# Antibody mutations at a helical site on a Nitrosomonas coiled-coil protein

A lysine flanked by acidic side chains marks the helical site studied here on a coiled coil domain-containing protein from Nitrosomonas sp. The binder is an antibody Fv, numbered sequentially along each chain. All structures and effects on binding are computed, and none has been checked by experiment.

Target sequence: MLPEDKKAYLQKITDQLTEWEAKIDTLKAKGEHLAEEAKQEFEEQMAEMNEKRAELSAYLDELTDKADDLWEDVKEEAEEKWDQISATVDHFISKFK

Starting Fv: VH: EVQLQQSGAELVRPGALVKLSCKASGFDLTKFRIHWVKQRPEQGLELIGWIYLAEGVAIYDPKFQDKASITADTSSNTAYLQLSSLTSEDTAVYYCARKRHGALDYWGQGTTLTVSS VL: DIKMTQSPSSMSASLGESVTITCKASRDVYNELSWYQQKPWKSPKTLIYYASRLADGVPSRFSGSGSGQDYSLTISSLESDDTATYYCLQTFSAIPTFGSGTKLELK

The two are predicted to dock like this:
Amino acid sequence: MLPEDKKAYLQKITDQLTEWEAKIDTLKAKGEHLAEEAKQEFEEQMAEMNEKRAELSAYLDELTDKADDLWEDVKEEAEEKWDQISATVDHFISKFK
Amino acid sequence: EVQLQQSGAELVRPGALVKLSCKASGFDLTKFRIHWVKQRPEQGLELIGWIYLAEGVAIYDPKFQDKASITADTSSNTAYLQLSSLTSEDTAVYYCARKRHGALDYWGQGTTLTVSS
Amino acid sequence: DIKMTQSPSSMSASLGESVTITCKASRDVYNELSWYQQKPWKSPKTLIYYASRLADGVPSRFSGSGSGQDYSLTISSLESDDTATYYCLQTFSAIPTFGSGTKLELK
């Protein structure tokens, strides 16, 4: 695996995490006026998404530390986790838009 | 490299208005939430509010709703904190900070505001 | 509005000891909690984010733990450079709130 391919992949995920955090904070600000019941559902969904973001962040740390000769196996698993987390985040954002 | 450079110390009279600045370098300020934090002498940290210019959002702790106004200028990559109707209670160090990954990861050096008659 | 109850307000400890500082939130903040170190006349420095993740460049003798409403910062093998005031911050709500701070002094 070329070091530049690994670096580009990690940068892509890091940029997306930054963008998702900003979108979530925007929703927090807009959700400040929600009725109490809707607010609780919003908070529960936000908590679920924070767990998924934390999982991906931990996986990025692990990817950064792995030797390049293991990258192809790790990349396949990373893409699977990415797809799961991306679907969860997109669903959350669309639900509370 | 990421930096937040704040404007210099201010000495102002009660009742005046002041505008503090926080210039970002090494990143696009509009893509992050920029927070303002107050610290009175020998006291703790208080969150004033934050701005996210990309979405046109500025939000304030209710304690500062009638005291503070947070703005930003994309062309200069600079955030601003305006404080009005100054009193001795406003004497403090004011920090700006960027939020990323659930924390305020970069802080400005602080601006000391002294309100004195 | 989420209140953060930080304790103790001050403490003394010896070089090489381990200390723990706690923050209790008035409600679940779902690990959206960070810890900061501040030395006199300096800006705060990030130590921990997401309750337990070590910030870049921070020594591994700092660690964070907790969940729900109860969070802790542990500093093992205290060094003289650790004399500072420590703050927690919750960022779960739209308006983040700080704990009141813990002043750590070495004996």

That lysine, target Lys28, initially pairs with light-chain Glu32, while nearby target Glu21 and Asp25 form salt bridges with heavy-chain Arg33. Each round mutates the incumbent, the best design so far, and is judged against it.

## Round 1

Heavy-chain Phe32 to Trp, Arg33 to Trp, Tyr52 to Asp and Lys99 to Glu together score far below the incumbent. The variant cannot be placed reliably on the target, so its contacts are unknown. Arg33 and Lys99 both paired with target Asp25, and removing their charges while adding acids plausibly suits this acidic surface poorly.

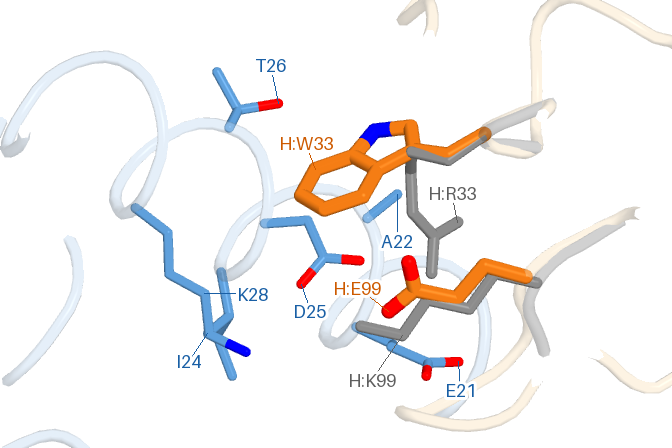
Heavy-chain Arg33 to Trp and Lys99 to Glu, overlaid on the earlier pose near target Glu21, Asp25 and Lys28, with old side chains gray, new ones orange and target residues blue. Dashes in these pictures mark polar contacts in a single prediction; a bond that most other predictions lack is treated as absent in the text.

## Round 2

With heavy-chain Phe32 to Met and light-chain Tyr50 to Phe, Thr91 to Asn and Ser93 to Pro, predicted affinity falls. Met32 still rests on target Thr18, Asn91 keeps the backbone hydrogen bond to target Lys28, and Pro93 remains peripheral. Phe50 even gains packing on target Ala54, so the contacts leave the decline unexplained.

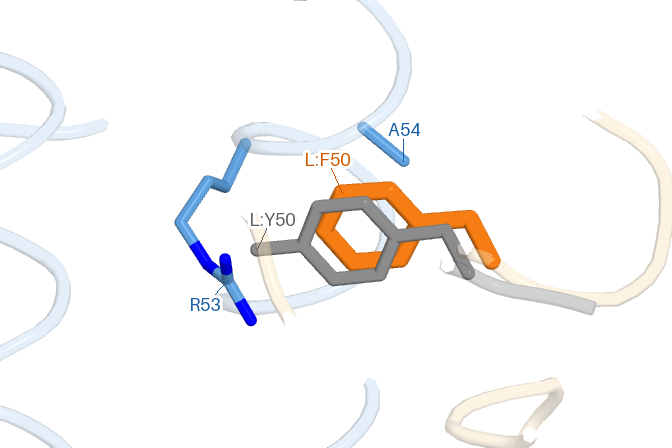
Light-chain Tyr50 to Phe beside target Arg53 and Ala54.

## Round 3

Heavy-chain Arg100 to Gly and His101 to Arg score level with the incumbent, which stays. In a shifted pose, Arg101 reaches target Ser57, Leu60 and Asp61, forming a salt bridge with the last. CDR-H3 meanwhile gives up its hydrogen bonds to target Thr18 and Glu21, so gains and losses may cancel.

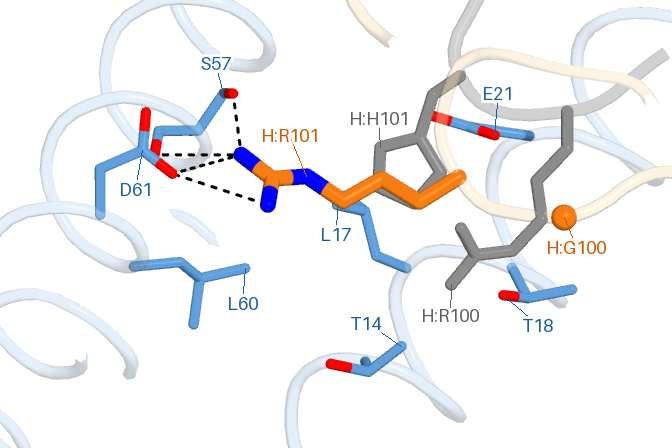
Heavy-chain Arg100 to Gly and His101 to Arg near target Thr18, Glu21, Ser57 and Asp61.

## Round 4

Heavy-chain Arg33 to Leu with light-chain Tyr50 to His is predicted to boost binding, and both are carried forward. Leu33 surrenders the salt bridges to target Glu21 and Asp25 but still packs against Ala22 and Asp25, while heavy-chain CDR-H2 gains packing on target Thr26. His50 contacts target Glu51 and Ala54, hydrogen bonding to the glutamate, where tyrosine had no stable partner. Either mutation could be responsible, but the arginine's charge appears dispensable.

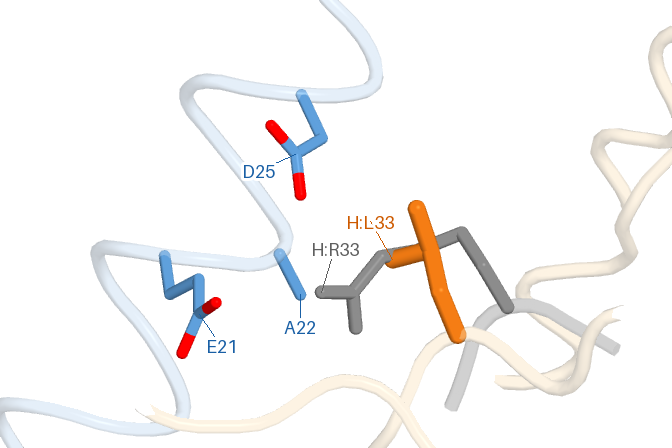
Heavy-chain Arg33 to Leu facing target Glu21, Ala22 and Asp25.

## Round 5

Heavy-chain Gly102 to Pro, combined with light-chain Tyr30 to Leu, Arg53 to Ser and Phe92 to Tyr, scores below the incumbent. Proline has no amide hydrogen, which may explain the lost backbone bond to target Glu21. The light-chain mutations shed packing on target Ala47, on Ala54, and on Glu43 and Met46, respectively, so no single loss can be blamed.

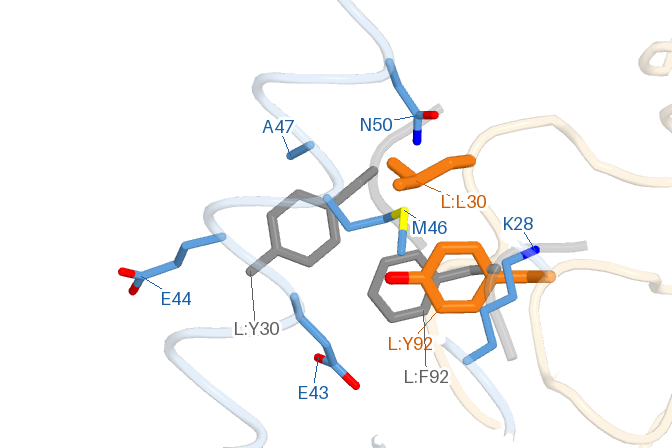
Light-chain Phe92 to Tyr and Tyr30 to Leu near target Glu43, Met46 and Ala47.

## Round 6

Light-chain Thr91 to Asp and Phe92 to Met leave predicted affinity about the same and are not retained. Asp91 adds a salt bridge to target Lys28 but also approaches target Glu21 and Asp25, whose repulsion may offset it. Met92 covers target Glu43 and Met46, as phenylalanine does.

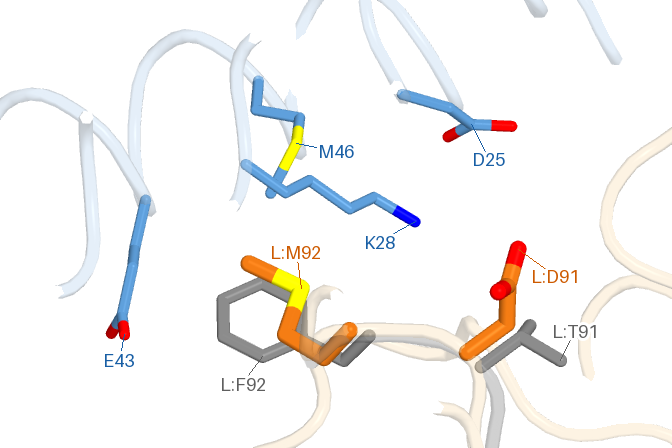
Light-chain Thr91 to Asp and Phe92 to Met beside target Asp25, Lys28, Glu43 and Met46.

## Round 7

Predicted affinity falls for heavy-chain Phe32 to Ser with light-chain Tyr30 to Gln. Gln30 still meets target Ala47, but the small Ser32 loses target Thr18, and heavy-chain Trp50 and Tyr52 leave target Thr26. Reduced nonpolar packing may outweigh a new salt bridge between light-chain Arg53 and target Asp61.

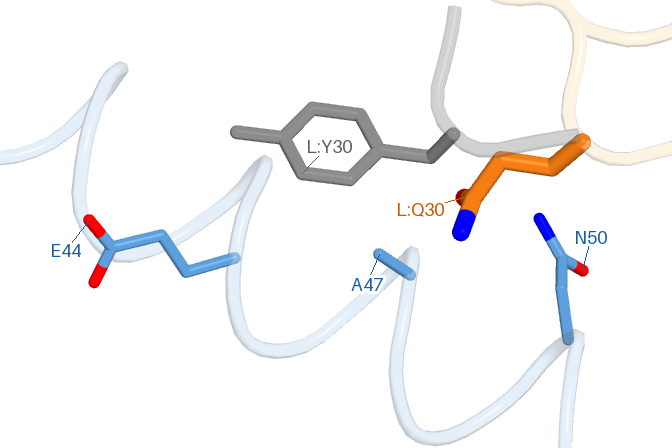
Light-chain Tyr30 to Gln near target Glu44, Ala47 and Asn50.

## Round 8

Heavy-chain Gly102 to Phe scores above the incumbent and replaces it. This CDR-H3 position keeps its backbone hydrogen bond to target Glu21, and the new ring lies against target Asn50, Arg53 and Ala54. Some packing is lost elsewhere, yet this lone mutation comes out ahead, probably because it fills space that glycine left empty.

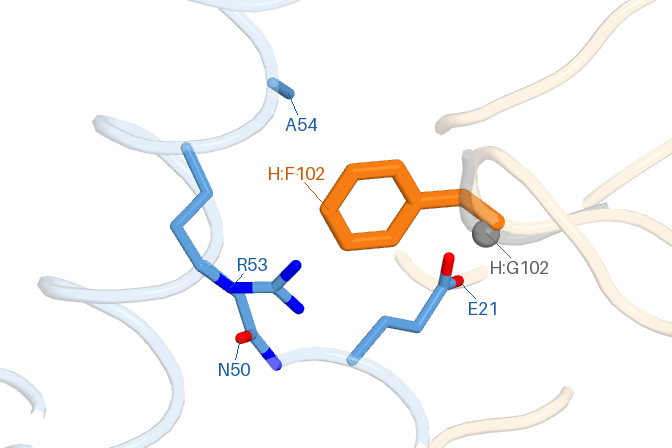
Heavy-chain Gly102 to Phe among target Glu21, Asn50, Arg53 and Ala54.

## Round 9

Heavy-chain Arg100 to Gln and Phe102 to Tyr are together predicted to diminish binding. Gln100 hydrogen bonds to target Thr18, which the arginine only grazed. Tyr102 adds hydrogen bonds to target Asn50 and Arg53 but leaves Ala54. The new bonds may not repay the cost of taking polar groups out of water.

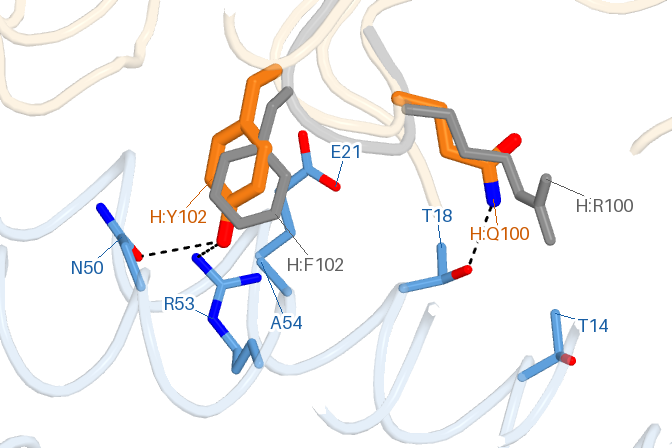
Heavy-chain Arg100 to Gln and Phe102 to Tyr near target Thr18, Asn50, Arg53 and Ala54.

## Round 10

Light-chain Ala94 to Ser scores on a par with the incumbent and is set aside. Serine preserves the packing on target Lys28 and Ala29 and the backbone bond to target Glu32. Its extra hydrogen bond to that glutamate brings no evident benefit, perhaps because water serves equally well.

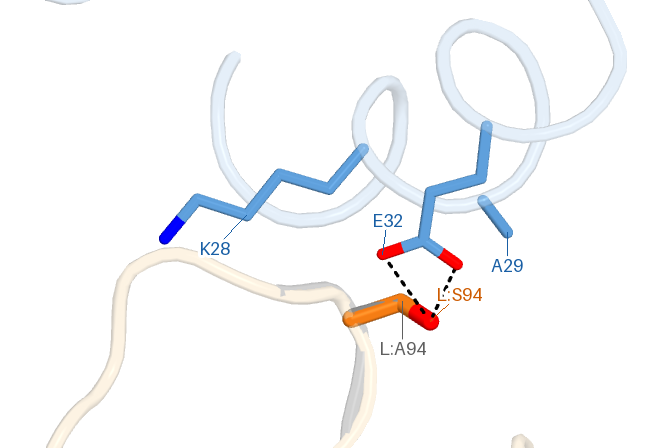
Light-chain Ala94 to Ser beside target Lys28, Ala29 and Glu32.

## Round 11

For heavy-chain Phe32 to Leu, predicted affinity holds steady, and phenylalanine stays. Leucine takes over the packing on target Thr18, suggesting that this CDR-H1 contact does not require an aromatic ring.

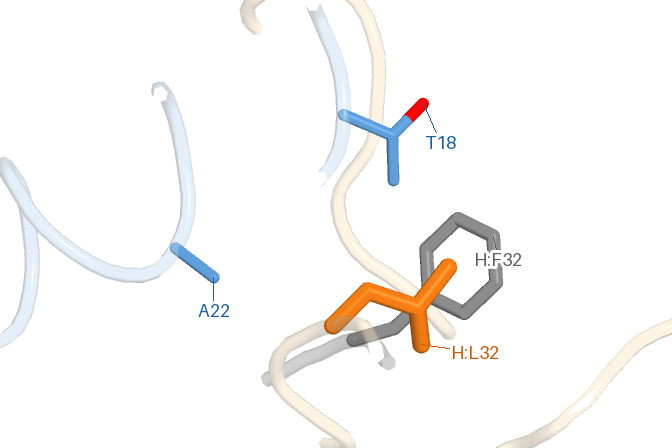
Heavy-chain Phe32 to Leu near target Thr18 and Ala22.

## Round 12

With heavy-chain Tyr52 to Phe, Arg100 to Tyr and His101 to Ser, plus light-chain His50 to Tyr, predicted affinity rises, and the whole set is adopted. Phe52 keeps the packing on target Ala22 and Thr26, and Ser101 the hydrogen bonds to target Glu21 and Ser57. Tyr100 settles on target Leu17 and Thr18, replacing a loosely engaged arginine.

Light-chain Tyr50 now contacts target Asn50, Glu51 and Ala54, bonding to both the backbone and side chain of Glu51. This same tyrosine had no stable contact in the starting design, so its role seems to depend on its surroundings. Both new tyrosines are plausible contributors, though neither is isolated.

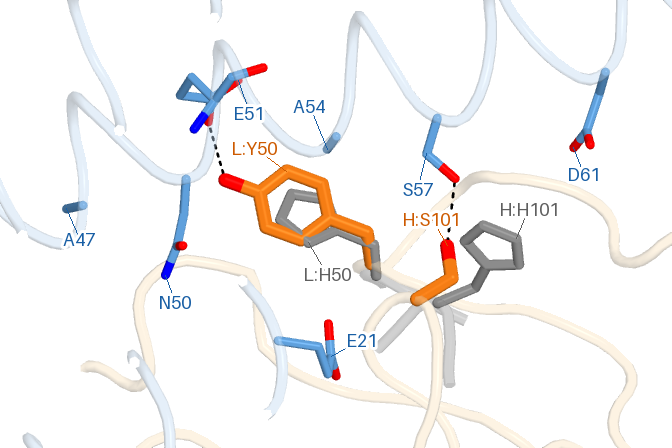
Light-chain His50 to Tyr and heavy-chain His101 to Ser near target Glu21, Glu51, Ala54 and Ser57.

## Round 13

Heavy-chain Leu33 to Val and Ser101 to Tyr, with light-chain Glu32 to Lys and Thr91 to Leu, score far below the incumbent. The pose shifts, and Tyr101 trades the bonds to target Glu21 and Ser57 for contacts including Thr14, Leu17 and Arg53. Val33 loses target Asp25. Lys32 pairs with target Glu21 and Glu43 but puts a positive charge beside target Lys28, which also loses its backbone bond from light-chain position 91. Disruption around that lysine is one likely cost.

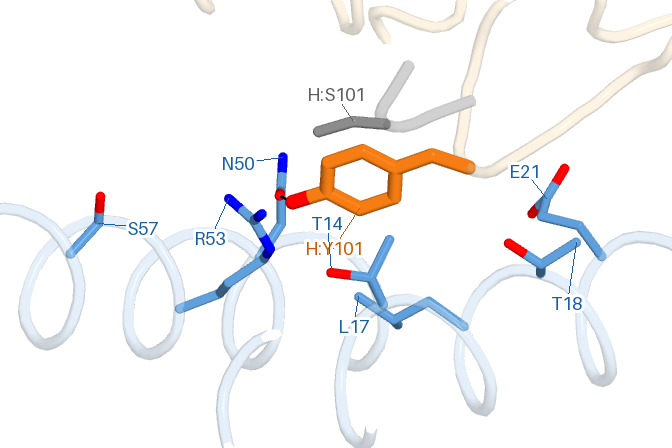
Heavy-chain Ser101 to Tyr among target Thr14, Leu17, Glu21, Arg53 and Ser57.

## Round 14

The pair heavy-chain Phe52 to Gly and Phe102 to Asn is predicted to diminish binding. Gly52 vacates target Ala22 and Thr26. Asn102 retains the backbone bond to target Glu21 but no longer covers Asn50, Arg53 and Ala54. Losing aromatic packing on both patches probably accounts for the decline.

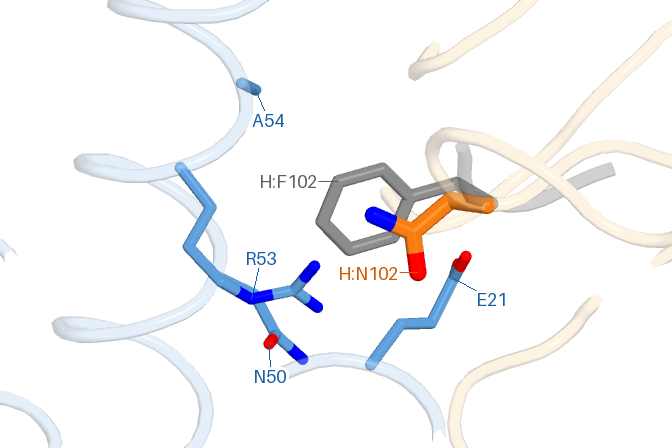
Heavy-chain Phe102 to Asn beside target Glu21, Asn50, Arg53 and Ala54.

## Round 15

Predicted affinity falls steeply on combining heavy-chain Lys99 to Arg and Phe102 to Gln with light-chain Arg27 to His and Ala94 to Gln. The Fv moves on the target. Arg99 keeps the salt bridge to target Asp25 but not to Glu21, and Gln102 abandons the patch around target Arg53. His27 loses the pairing with target Glu43, while Gln94 loses target Lys28 and Glu32. The damage is too widespread to assign to one mutation.

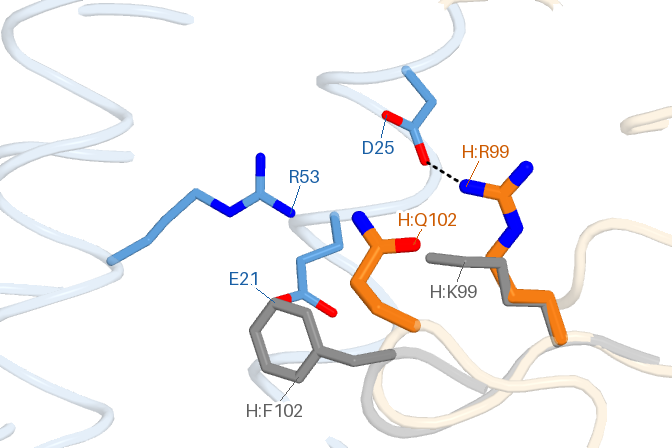
Heavy-chain Phe102 to Gln and Lys99 to Arg near target Glu21, Asp25 and Arg53, with the earlier binder overlaid on the new pose.

## Round 16

Heavy-chain Ser101 to Leu scores much like the incumbent, so serine remains. The backbone bond to target Glu21 survives, and packing on target Leu17 and Ser57 replaces the hydrogen bond to Ser57. The position seems to accept either kind of contact.

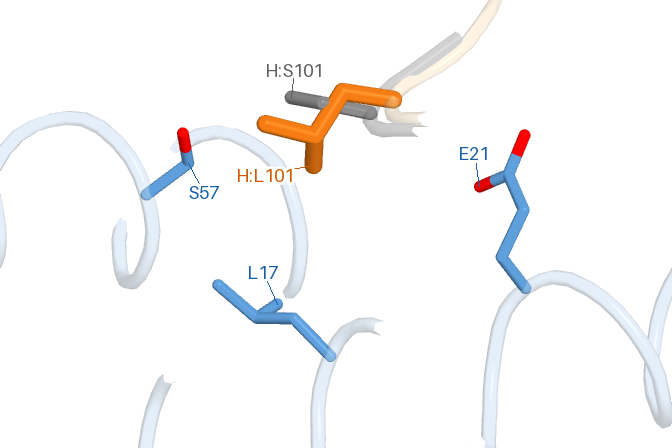
Heavy-chain Ser101 to Leu near target Leu17, Glu21 and Ser57.

## Round 17

Heavy-chain Phe102 to Leu, together with light-chain Glu32 to Asp, Tyr50 to Asn and Phe92 to His, is predicted to diminish binding greatly. Leu102 keeps target Glu21 and Arg53 but loses Asn50 and Ala54. The shorter Asp32 pairs with target Arg53 instead of Lys28. Asn50 of the light chain merely brushes target Ala54, and His92 leaves target Glu43 and Met46. Smaller side chains apparently cannot maintain the same coverage.

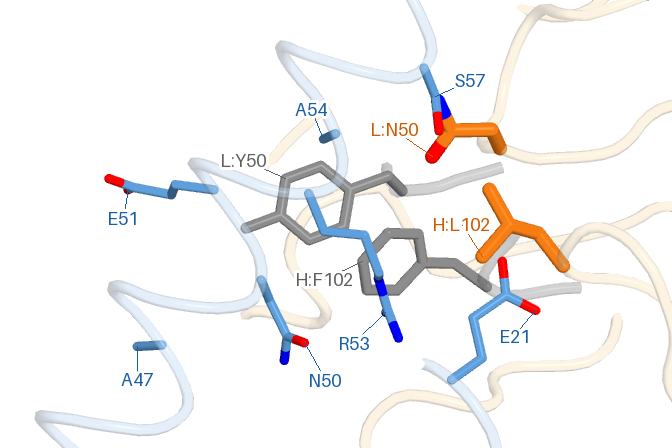
Heavy-chain Phe102 to Leu and light-chain Tyr50 to Asn near target Asn50, Glu51, Arg53 and Ala54.

## Round 18

Heavy-chain Phe32 to Trp and Phe102 to Tyr score below the incumbent. Trp32 still packs on target Thr18, although heavy-chain Tyr100 loses that contact. Tyr102 covers the same residues as phenylalanine and adds hydrogen bonds to target Asn50 and Arg53. As in round 9, these bonds accompany a decline, but a second mutation again prevents blaming the hydroxyl alone.

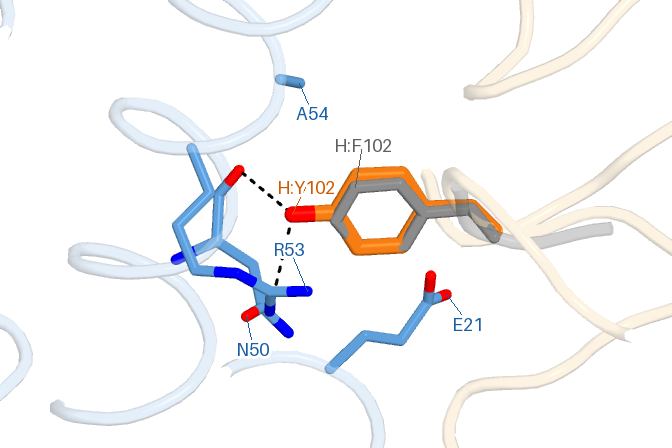
Heavy-chain Phe102 to Tyr among target Glu21, Asn50, Arg53 and Ala54.

## The final design and what the target favors

The best design is that of round 12, which scores far above the starting Fv. Its confidently modeled interface includes heavy-chain Leu33, Phe52, Tyr100, Ser101 and Phe102, while the light chain has returned to its original sequence.

Final Fv: VH: EVQLQQSGAELVRPGALVKLSCKASGFDLTKFLIHWVKQRPEQGLELIGWIFLAEGVAIYDPKFQDKASITADTSSNTAYLQLSSLTSEDTAVYYCARKYSFALDYWGQGTTLTVSS VL: DIKMTQSPSSMSASLGESVTITCKASRDVYNELSWYQQKPWKSPKTLIYYASRLADGVPSRFSGSGSGQDYSLTISSLESDDTATYYCLQTFSAIPTFGSGTKLELK

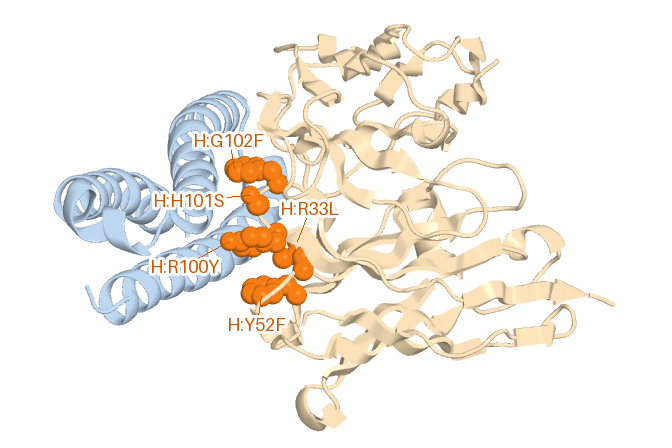
The final complex, with the target pale blue, the binder pale orange and side chains that differ from the start as orange spheres.

Despite the site's many charges, the predictions favor broad nonpolar packing. The clearest case is heavy-chain Phe102 against target Asn50, Arg53 and Ala54, the only gain traced to a single mutation. With less certain individual credit, they favor heavy-chain Leu33 and Phe52 over target Ala22, heavy-chain Tyr100 on target Leu17 and Thr18, and light-chain Tyr50 at target Glu51. Heavy-chain position 32 accepts Phe or Leu, heavy-chain 101 Ser or Leu, and light-chain 94 Ala or Ser.

The favored designs also keep a polar core: heavy-chain Lys99 with target Glu21 and Asp25, CDR-H3 backbone bonds to Glu21, and light-chain Glu32 with target Lys28. The predictions argue against combinations that reverse those charges, strip away aromatic packing or replace heavy-chain Phe102, and they give little reason to add a hydrogen bond or salt bridge for its own sake.